# Antibody mutations against 2-iminobutanoate/2-iminopropanoate deaminase

An arginine on a surface loop offers a binder positive charge, hydrogen-bond donors and a flat face to rest against. It belongs to the target, 2-iminobutanoate/2-iminopropanoate deaminase from Thermodesulfobacteriota, and the binder is an antibody Fv. All structures and binding effects here come from computation rather than measurement.

Target sequence: MAIATIHTDKAPAAVGPYSQAVQSGNMIFVSGQLGLIPEKGALAPGFKEQTRQALQNMQAILEAGNSSLSQVLSVDVFVTDMSRFADLNAIYEEFFSDHAPARAAIEVKGLPLGGLVEFKCIALVD

Starting antibody: VH: QVQLQESGAGLVKPSETLSLTCGVAGGSISGHTLSWIRQPPGKGLEWIGEIYNLRNTDYNPSLKSRVTISVDTSKSQFSLKLSSVTAADTAVYYCARDKAELGLAGTPVYWGQGTLVTVSS VL: DIQMTQSPSILSASVGDRVTITCRASQSVDGSVAWYQQKPGKAPTLVIYDDTNLYSGVPSRFSGTESGTEFTLTISSLQPDDFATYYCQQISSDTSTFGQGTKLEIK

This is the structural model for those sequences.
């Protein structure tokens, strides 16, 4: 079964030994997305904007792989401060208003580059 | 322990270029947002602009045509140039740096003591 | 871009009082809001960042709240050291704007 790599300039470039996403069969696996602004290469300022930007990055990668937010099966959410989770949910709901994938959320000690939030997903393609 | 110090001429003639340098000691400038903020005497703070990733800049739209912020990593310094100054540019000028800890990226945390620049004939 | 309207401009209060300073953004802030304290002749010092987070070393009597476009700084029981000028700052991805300041004076 072949493995295809997915790339788009509309999301942060992979800056290490990983792809933005990989596809095999009818499944796409999107790497964890931080709140990095693609054209600036910097984290968005603050928790809310990093949440929004990370979801936008994930959406851009899904679209580059001929998928969409409505085809997401599973989302993993990583935050450095669970007390901000209500703020995250308010923004998350804007992206998953009609379709709610399975979800886990955990608090972690740290994320790369000092990120405040990270999203990873698995989705169907076509 | 991170310390910032502004330097440059305290008096600038109208129509000339205001030029300031900020030295950063006790920490790096790489991986940080570096900013300039000014305060006219007796008035509030005004954001001038910032530089991040050593070369990406964002400027206050009202000043954008006159502002240049640049970095010299070999000297651990960053600089402000403001062209075509008038008396309205008389202010205390502060340099600032963010902090790499959670939630503080892009937020001015470490400030210089400030330097008064007067624009006068 | 985003204007920050800070109120009141001057606030007179006594030691021990509870005081609240408000900033209203002209539109939704797609970023963060910070609060600074500034004493005469000194650089500003950070009090609150990312809307509600207390900066390290700042006394717990300081707190920040956010509701829509309204941001507040509250001091629960004023101390002599708290008489200063306070500024809010919005920080977005491409711009930043300060409020015009609130001078907190002894009554």

H: and L: mark the antibody's heavy and light chains, and unprefixed residues are the target's. Numbering is sequential along each chain. Each mutant is made from and compared with the template, the best design so far.

At the start, L:Asp50 in CDR-L2 forms a salt bridge with Arg84 and hydrogen-bonds to it through its own backbone. It also lies against Gly46 and hydrogen-bonds to the Phe47 backbone. In CDR-H2, H:Asp58 pairs with Lys40, while H:Tyr52 rests on Lys40 and Ala42.

## H:D58Y and L:D50F

How do H:D58Y and L:D50F change binding to the target?

Prediction: They sharply erode binding. Aromatic rings replace the acids paired with Lys40 and Arg84, and no reliable bound structure emerges. Lost charge pairing is a likely cause, though neither mutation can be blamed individually.

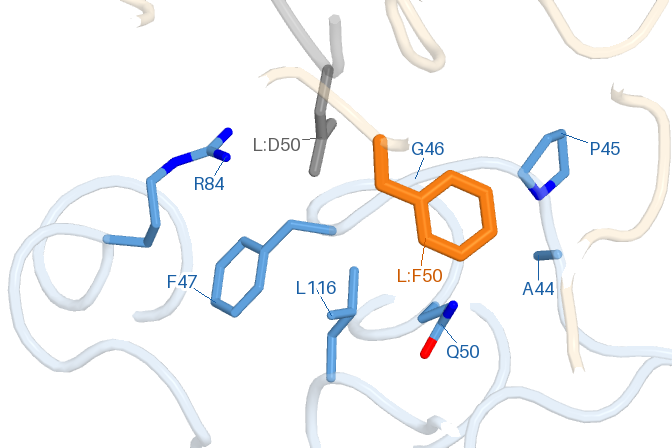
L:D50F near target Gly46, Phe47 and Arg84, with the old side chain gray, the new one orange and target residues blue. Dashes in these pictures mark polar contacts in a single prediction; the description keeps to bonds found in a majority of the models.

## L:D50Y

Does L:D50Y impair binding?

Prediction: Yes, severely. Tyrosine can hydrogen-bond but lacks the charge for a salt bridge with Arg84, and the antibody can no longer be placed with confidence. A small acid appears to suit this spot much better than a large ring.

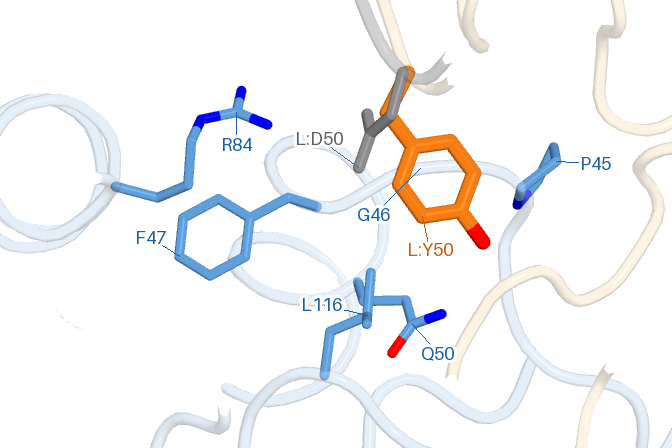
L:D50Y beside target Gly46, Phe47 and Arg84.

## H:Y52D and L:D50E

Does the mutant with H:Y52D and L:D50E gain or lose affinity?

Prediction: Neither; affinity is roughly conserved, and the template stays. L:Glu50 keeps the Arg84 salt bridge and hydrogen-bonds to the backbone of Phe47 and Lys48, though it approaches the similarly charged Asp87. H:Asp52 gives up the tyrosine's packing and only grazes Ala42.

The antibody shifts, losing the salt bridge from L:Glu66 to Lys48 but gaining one from L:Asp94 to Lys40, along with contact at Leu113. These changes may offset one another.

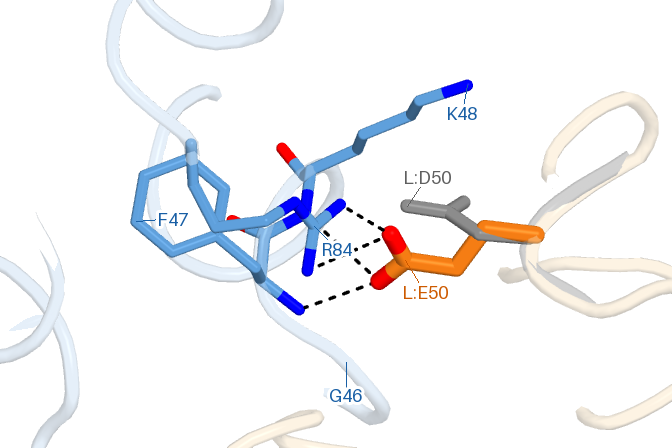
L:D50E near target Phe47, Lys48 and Arg84, with the old binder overlaid on the new pose.

## H:G103L

Does the H:G103L mutant retain less affinity than the template?

Prediction: Yes, far less. H:Gly103 in CDR-H3 only brushes Leu116, yet leucine there leaves no dependable binding arrangement. The loop may need glycine's small size or backbone freedom.

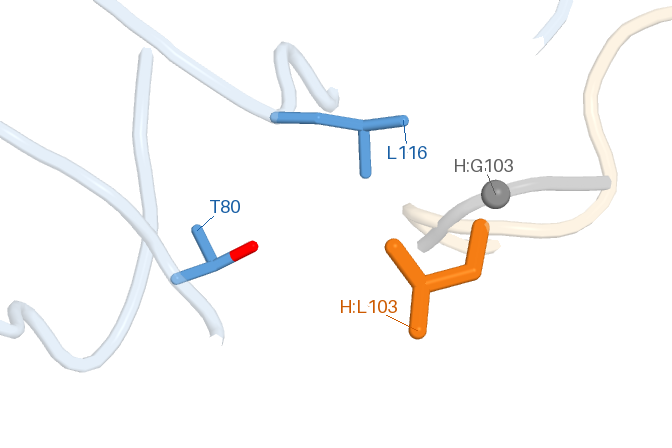
H:G103L beside target Thr80 and Leu116.

## L:D30H and L:D50W

What do L:D30H and L:D50W do to binding?

Prediction: They greatly weaken it, and the antibody's placement becomes uncertain. Histidine removes a CDR-L1 negative charge near Glu49, which might ease repulsion, but tryptophan removes the acid paired with Arg84. The result for L:D50Y suggests that the latter could suffice to explain the loss.

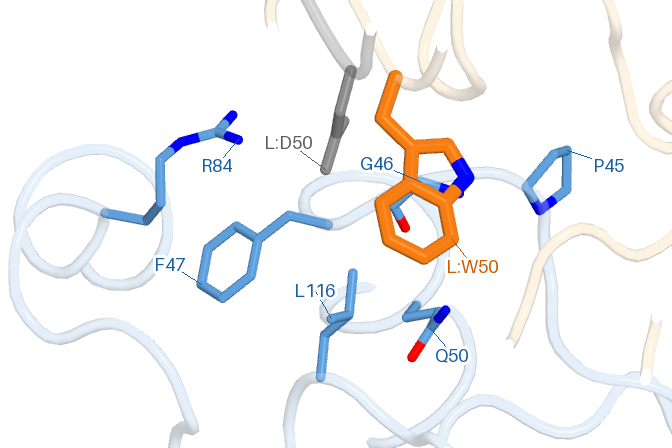
L:D50W with target Gly46, Phe47 and Arg84.

## L:T52Y

Is binding impaired by L:T52Y?

Prediction: No, it improves greatly, and this mutant becomes the template. L:Thr52 in CDR-L2 has no lasting contact with the target, whereas tyrosine lies against Arg84 and hydrogen-bonds to it and to Asp87 on a helix. The longer side chain apparently spans a gap, with a ring suited to arginine's flat face. Elsewhere, L:Asp30 gains packing against Glu49 and Arg52 and a salt bridge with Arg52.

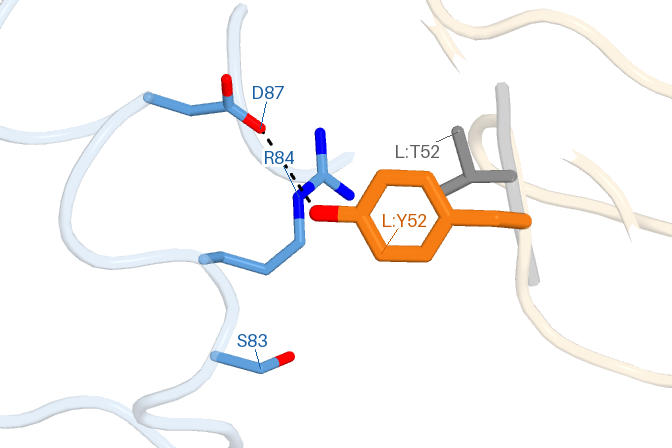
L:T52Y beside target Ser83, Arg84 and Asp87.

## H:G103F

Does H:G103F gain or lose affinity relative to the template?

Prediction: It loses affinity. Where glycine skims Leu116, phenylalanine presses against Gly114, and H:Leu104 reaches Gly46. However, H:Leu102 leaves Gly114 and Leu116, and L:Tyr52 loses its hydrogen bond to Arg84. As with leucine, bulk here seems to disturb the loop.

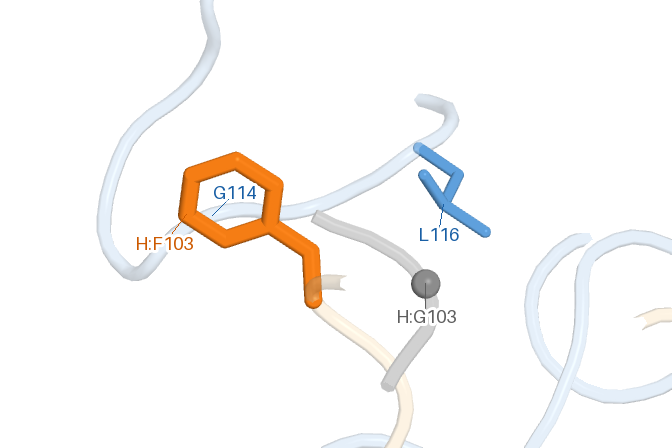
H:G103F near target Gly114 and Leu116.

## H:N56H and L:V29I

Do H:N56H and L:V29I leave the antibody with less affinity?

Prediction: No, it holds more, and both mutations enter the template. H:Asn56 in CDR-H2 hardly reaches Lys40, while histidine rests against it and hydrogen-bonds to the Glu39 backbone. In CDR-L1, L:Ile29 only grazes Lys48, as valine does. L:Tyr52 loses its hydrogen bond to Asp87. The contacts point toward the histidine's polar ring, but neither mutation is tested alone.

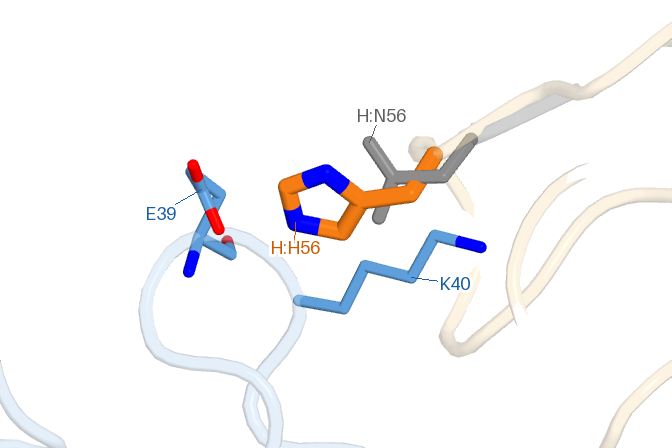
H:N56H beside target Glu39 and Lys40.

## L:D50P

How does L:D50P affect binding?

Prediction: It erodes binding badly. Proline sits loosely by Pro45 and Gly46, without the aspartate's bonds to Phe47 and Arg84, and L:Tyr52 also lets go of Arg84. New contacts, including a salt bridge from H:Glu50 to Lys40, apparently cannot make up for disrupting the arginine site.

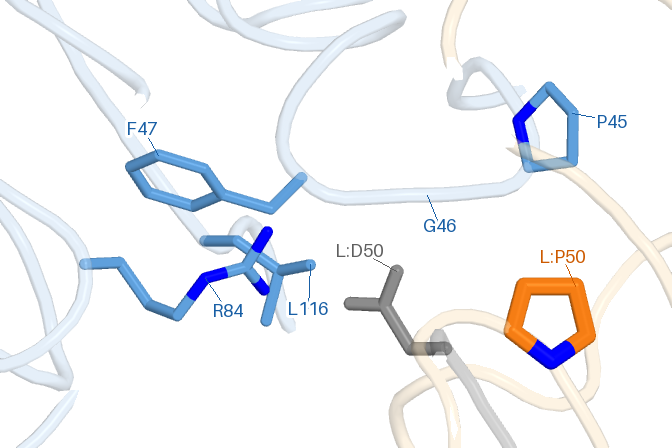
L:D50P near target Pro45, Gly46 and Arg84.

## H:L102W

Does H:L102W harm binding?

Prediction: No; binding is left about intact, and the template is unchanged. Leucine in CDR-H3 lies against Gly114 and Leu116, whereas tryptophan makes only glancing contact with these, Thr80 and Lys109. The hydrogen bond from L:Tyr52 to Arg84 also disappears. Close packing at this CDR-H3 position seems to contribute little.

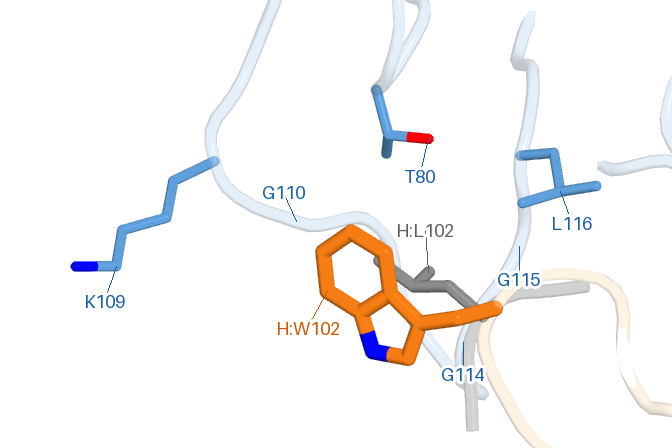
H:L102W among target Thr80, Lys109, Gly114 and Leu116.

## H:Y52D

Is affinity gained or lost with H:Y52D alone?

Prediction: Much is lost. In this template, H:Tyr52 covers Lys40, Gly41 and Ala42 and hydrogen-bonds to the Gly41 backbone. Aspartate makes no stable contact, and the antibody shifts, taking H:Leu102 off Gly114 and Leu116.

Both mutants carrying this acid move, so its charge may unsettle the fit against the loop. The earlier one has a different template and also carries L:D50E, which may explain why its predicted affinity holds.

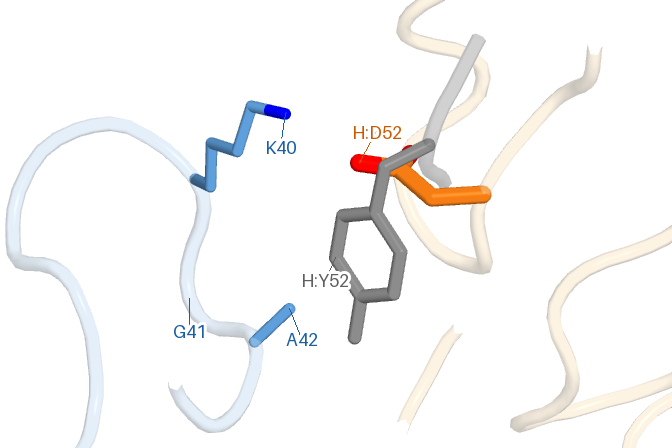
H:Y52D beside target Lys40, Gly41 and Ala42.

## H:E50Y and L:D50F

Does the mutant with H:E50Y and L:D50F retain less affinity?

Prediction: Yes, much less. In CDR-H2, H:Tyr50 hydrogen-bonds to Lys40, which the glutamate scarcely meets. L:Phe50 lies against Gly46 and Leu116 and keeps its backbone bond to Arg84, but loses the salt bridge and the Phe47 bond. H:Leu102 also loses its packing. The mutations are not separated here, but the result fits every other removal of the acid at L:Asp50.

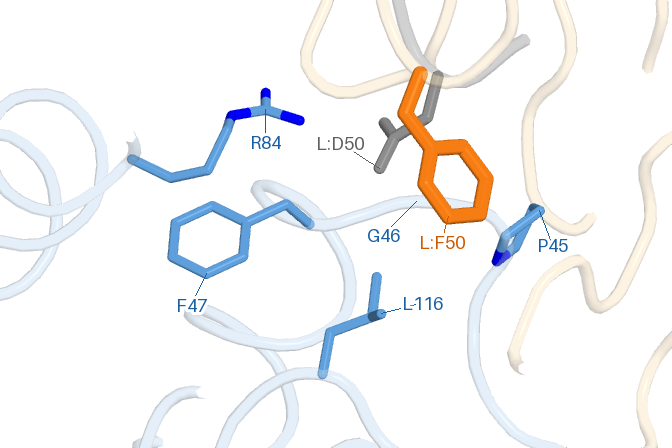
L:D50F near target Gly46, Arg84 and Leu116.

## L:D30E and L:S92N

How does binding respond to L:D30E and L:S92N?

Prediction: It stays about as is, and neither mutation is kept. Like aspartate, L:Glu30 pairs with Arg52 and bonds backbone to backbone with Glu49, though it loses packing against Glu49 and nears the negative Glu94. In CDR-L3, L:Asn92 is as marginal to Pro45 and Glu49 as serine is. The main chemistry appears preserved.

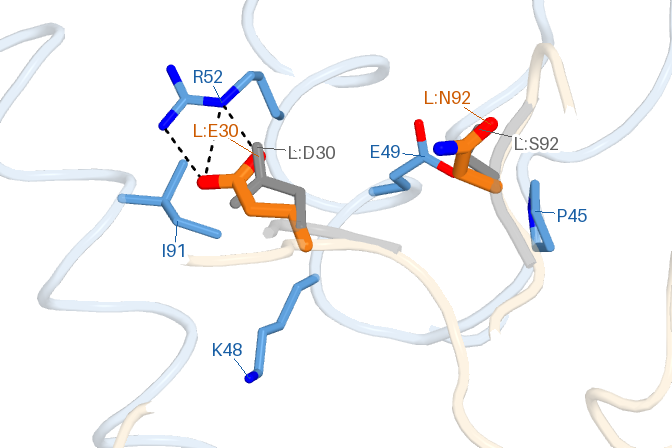
L:D30E and L:S92N with target Pro45, Lys48, Glu49 and Arg52.

## H:Y52A

Does H:Y52A impair binding?

Prediction: No, it improves binding, and this mutant becomes the template. Alanine gives up the tyrosine's packing and Gly41 bond, only brushing Lys40 and Ala42. Meanwhile H:Asn53 gains a hydrogen bond to the Lys40 backbone and H:Ala105 settles against Leu43, although H:Leu102 loses its packing and L:Ser93 a bond to Glu49.

The ring thus appears dispensable. A small neutral side chain may let its neighbours approach the loop without introducing aspartate's charge.

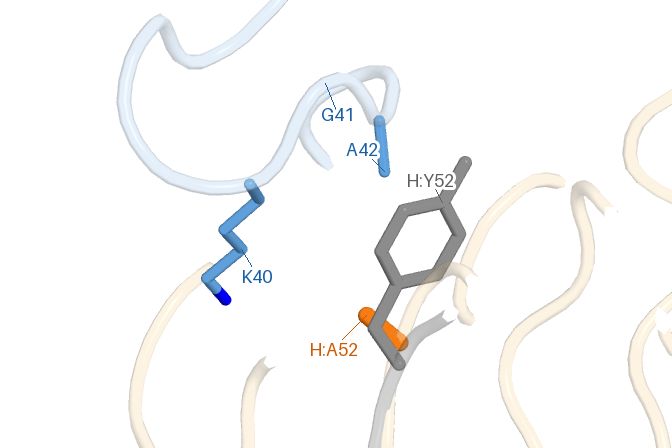
H:Y52A beside target Lys40, Gly41 and Ala42.

## L:I91V

Does the L:I91V mutant gain or lose affinity?

Prediction: Neither; affinity is essentially conserved, and the template stands. Both branched side chains rest on Pro45 from CDR-L3, so isoleucine's extra carbon seems unnecessary. L:Ser92 and L:Ser93 gain hydrogen bonds to Glu49, and the contacts do not explain why these bring no clear benefit.

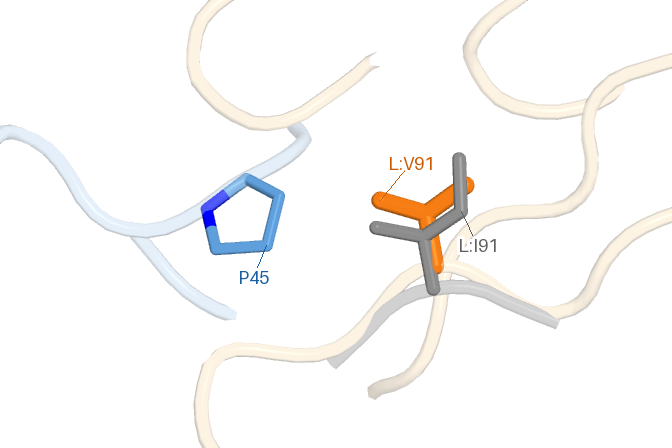
L:I91V beside target Pro45.

## The resulting design

The best design overall carries L:T52Y, H:N56H, L:V29I and H:Y52A. It is predicted to bind far better than the start, and its interface is modelled with confidence.

Final antibody: VH: QVQLQESGAGLVKPSETLSLTCGVAGGSISGHTLSWIRQPPGKGLEWIGEIANLRHTDYNPSLKSRVTISVDTSKSQFSLKLSSVTAADTAVYYCARDKAELGLAGTPVYWGQGTLVTVSS VL: DIQMTQSPSILSASVGDRVTITCRASQSIDGSVAWYQQKPGKAPTLVIYDDYNLYSGVPSRFSGTESGTEFTLTISSLQPDDFATYYCQQISSDTSTFGQGTKLEIK

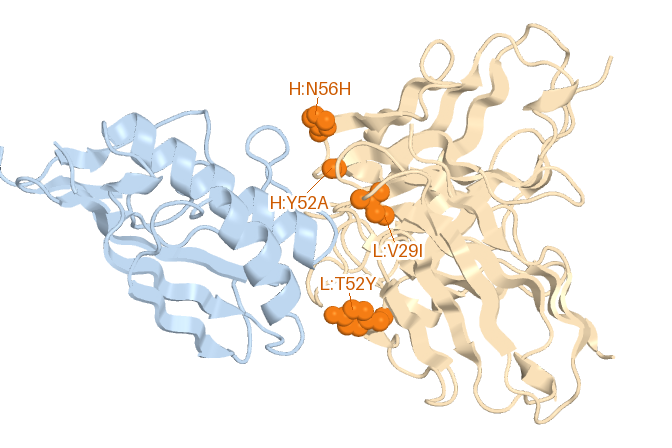
The whole final complex, with the target pale blue, the binder pale orange and the side chains that differ from the start as orange spheres.

## What this target wants from a binder

The predictions favor acids facing the target's basic residues, above all Arg84. There, L:Asp50 supplies charge while also bonding to the Phe47 backbone, and L:Tyr52 adds an aromatic ring that can hydrogen-bond. Nearby, L:Asp51 pairs with Lys48 and Arg84, framework L:Glu66 with Lys48, and L:Asp30 with Arg52, where glutamate also appears acceptable.

Around Lys40, the favored arrangement has acidic H:Asp58, the ring of H:His56, and polar H:Asn53 bonding to the target backbone beside small, neutral H:Ala52. Modest nonpolar side chains complete the interface, with H:Ala105 against Leu43 and L:Ile91 or valine against Pro45.

The predictions argue against aromatics or proline in place of L:Asp50, bulk in place of H:Gly103, and aspartate on its own at heavy-chain position 52. Enlarging H:Leu102 to tryptophan brings no expected gain.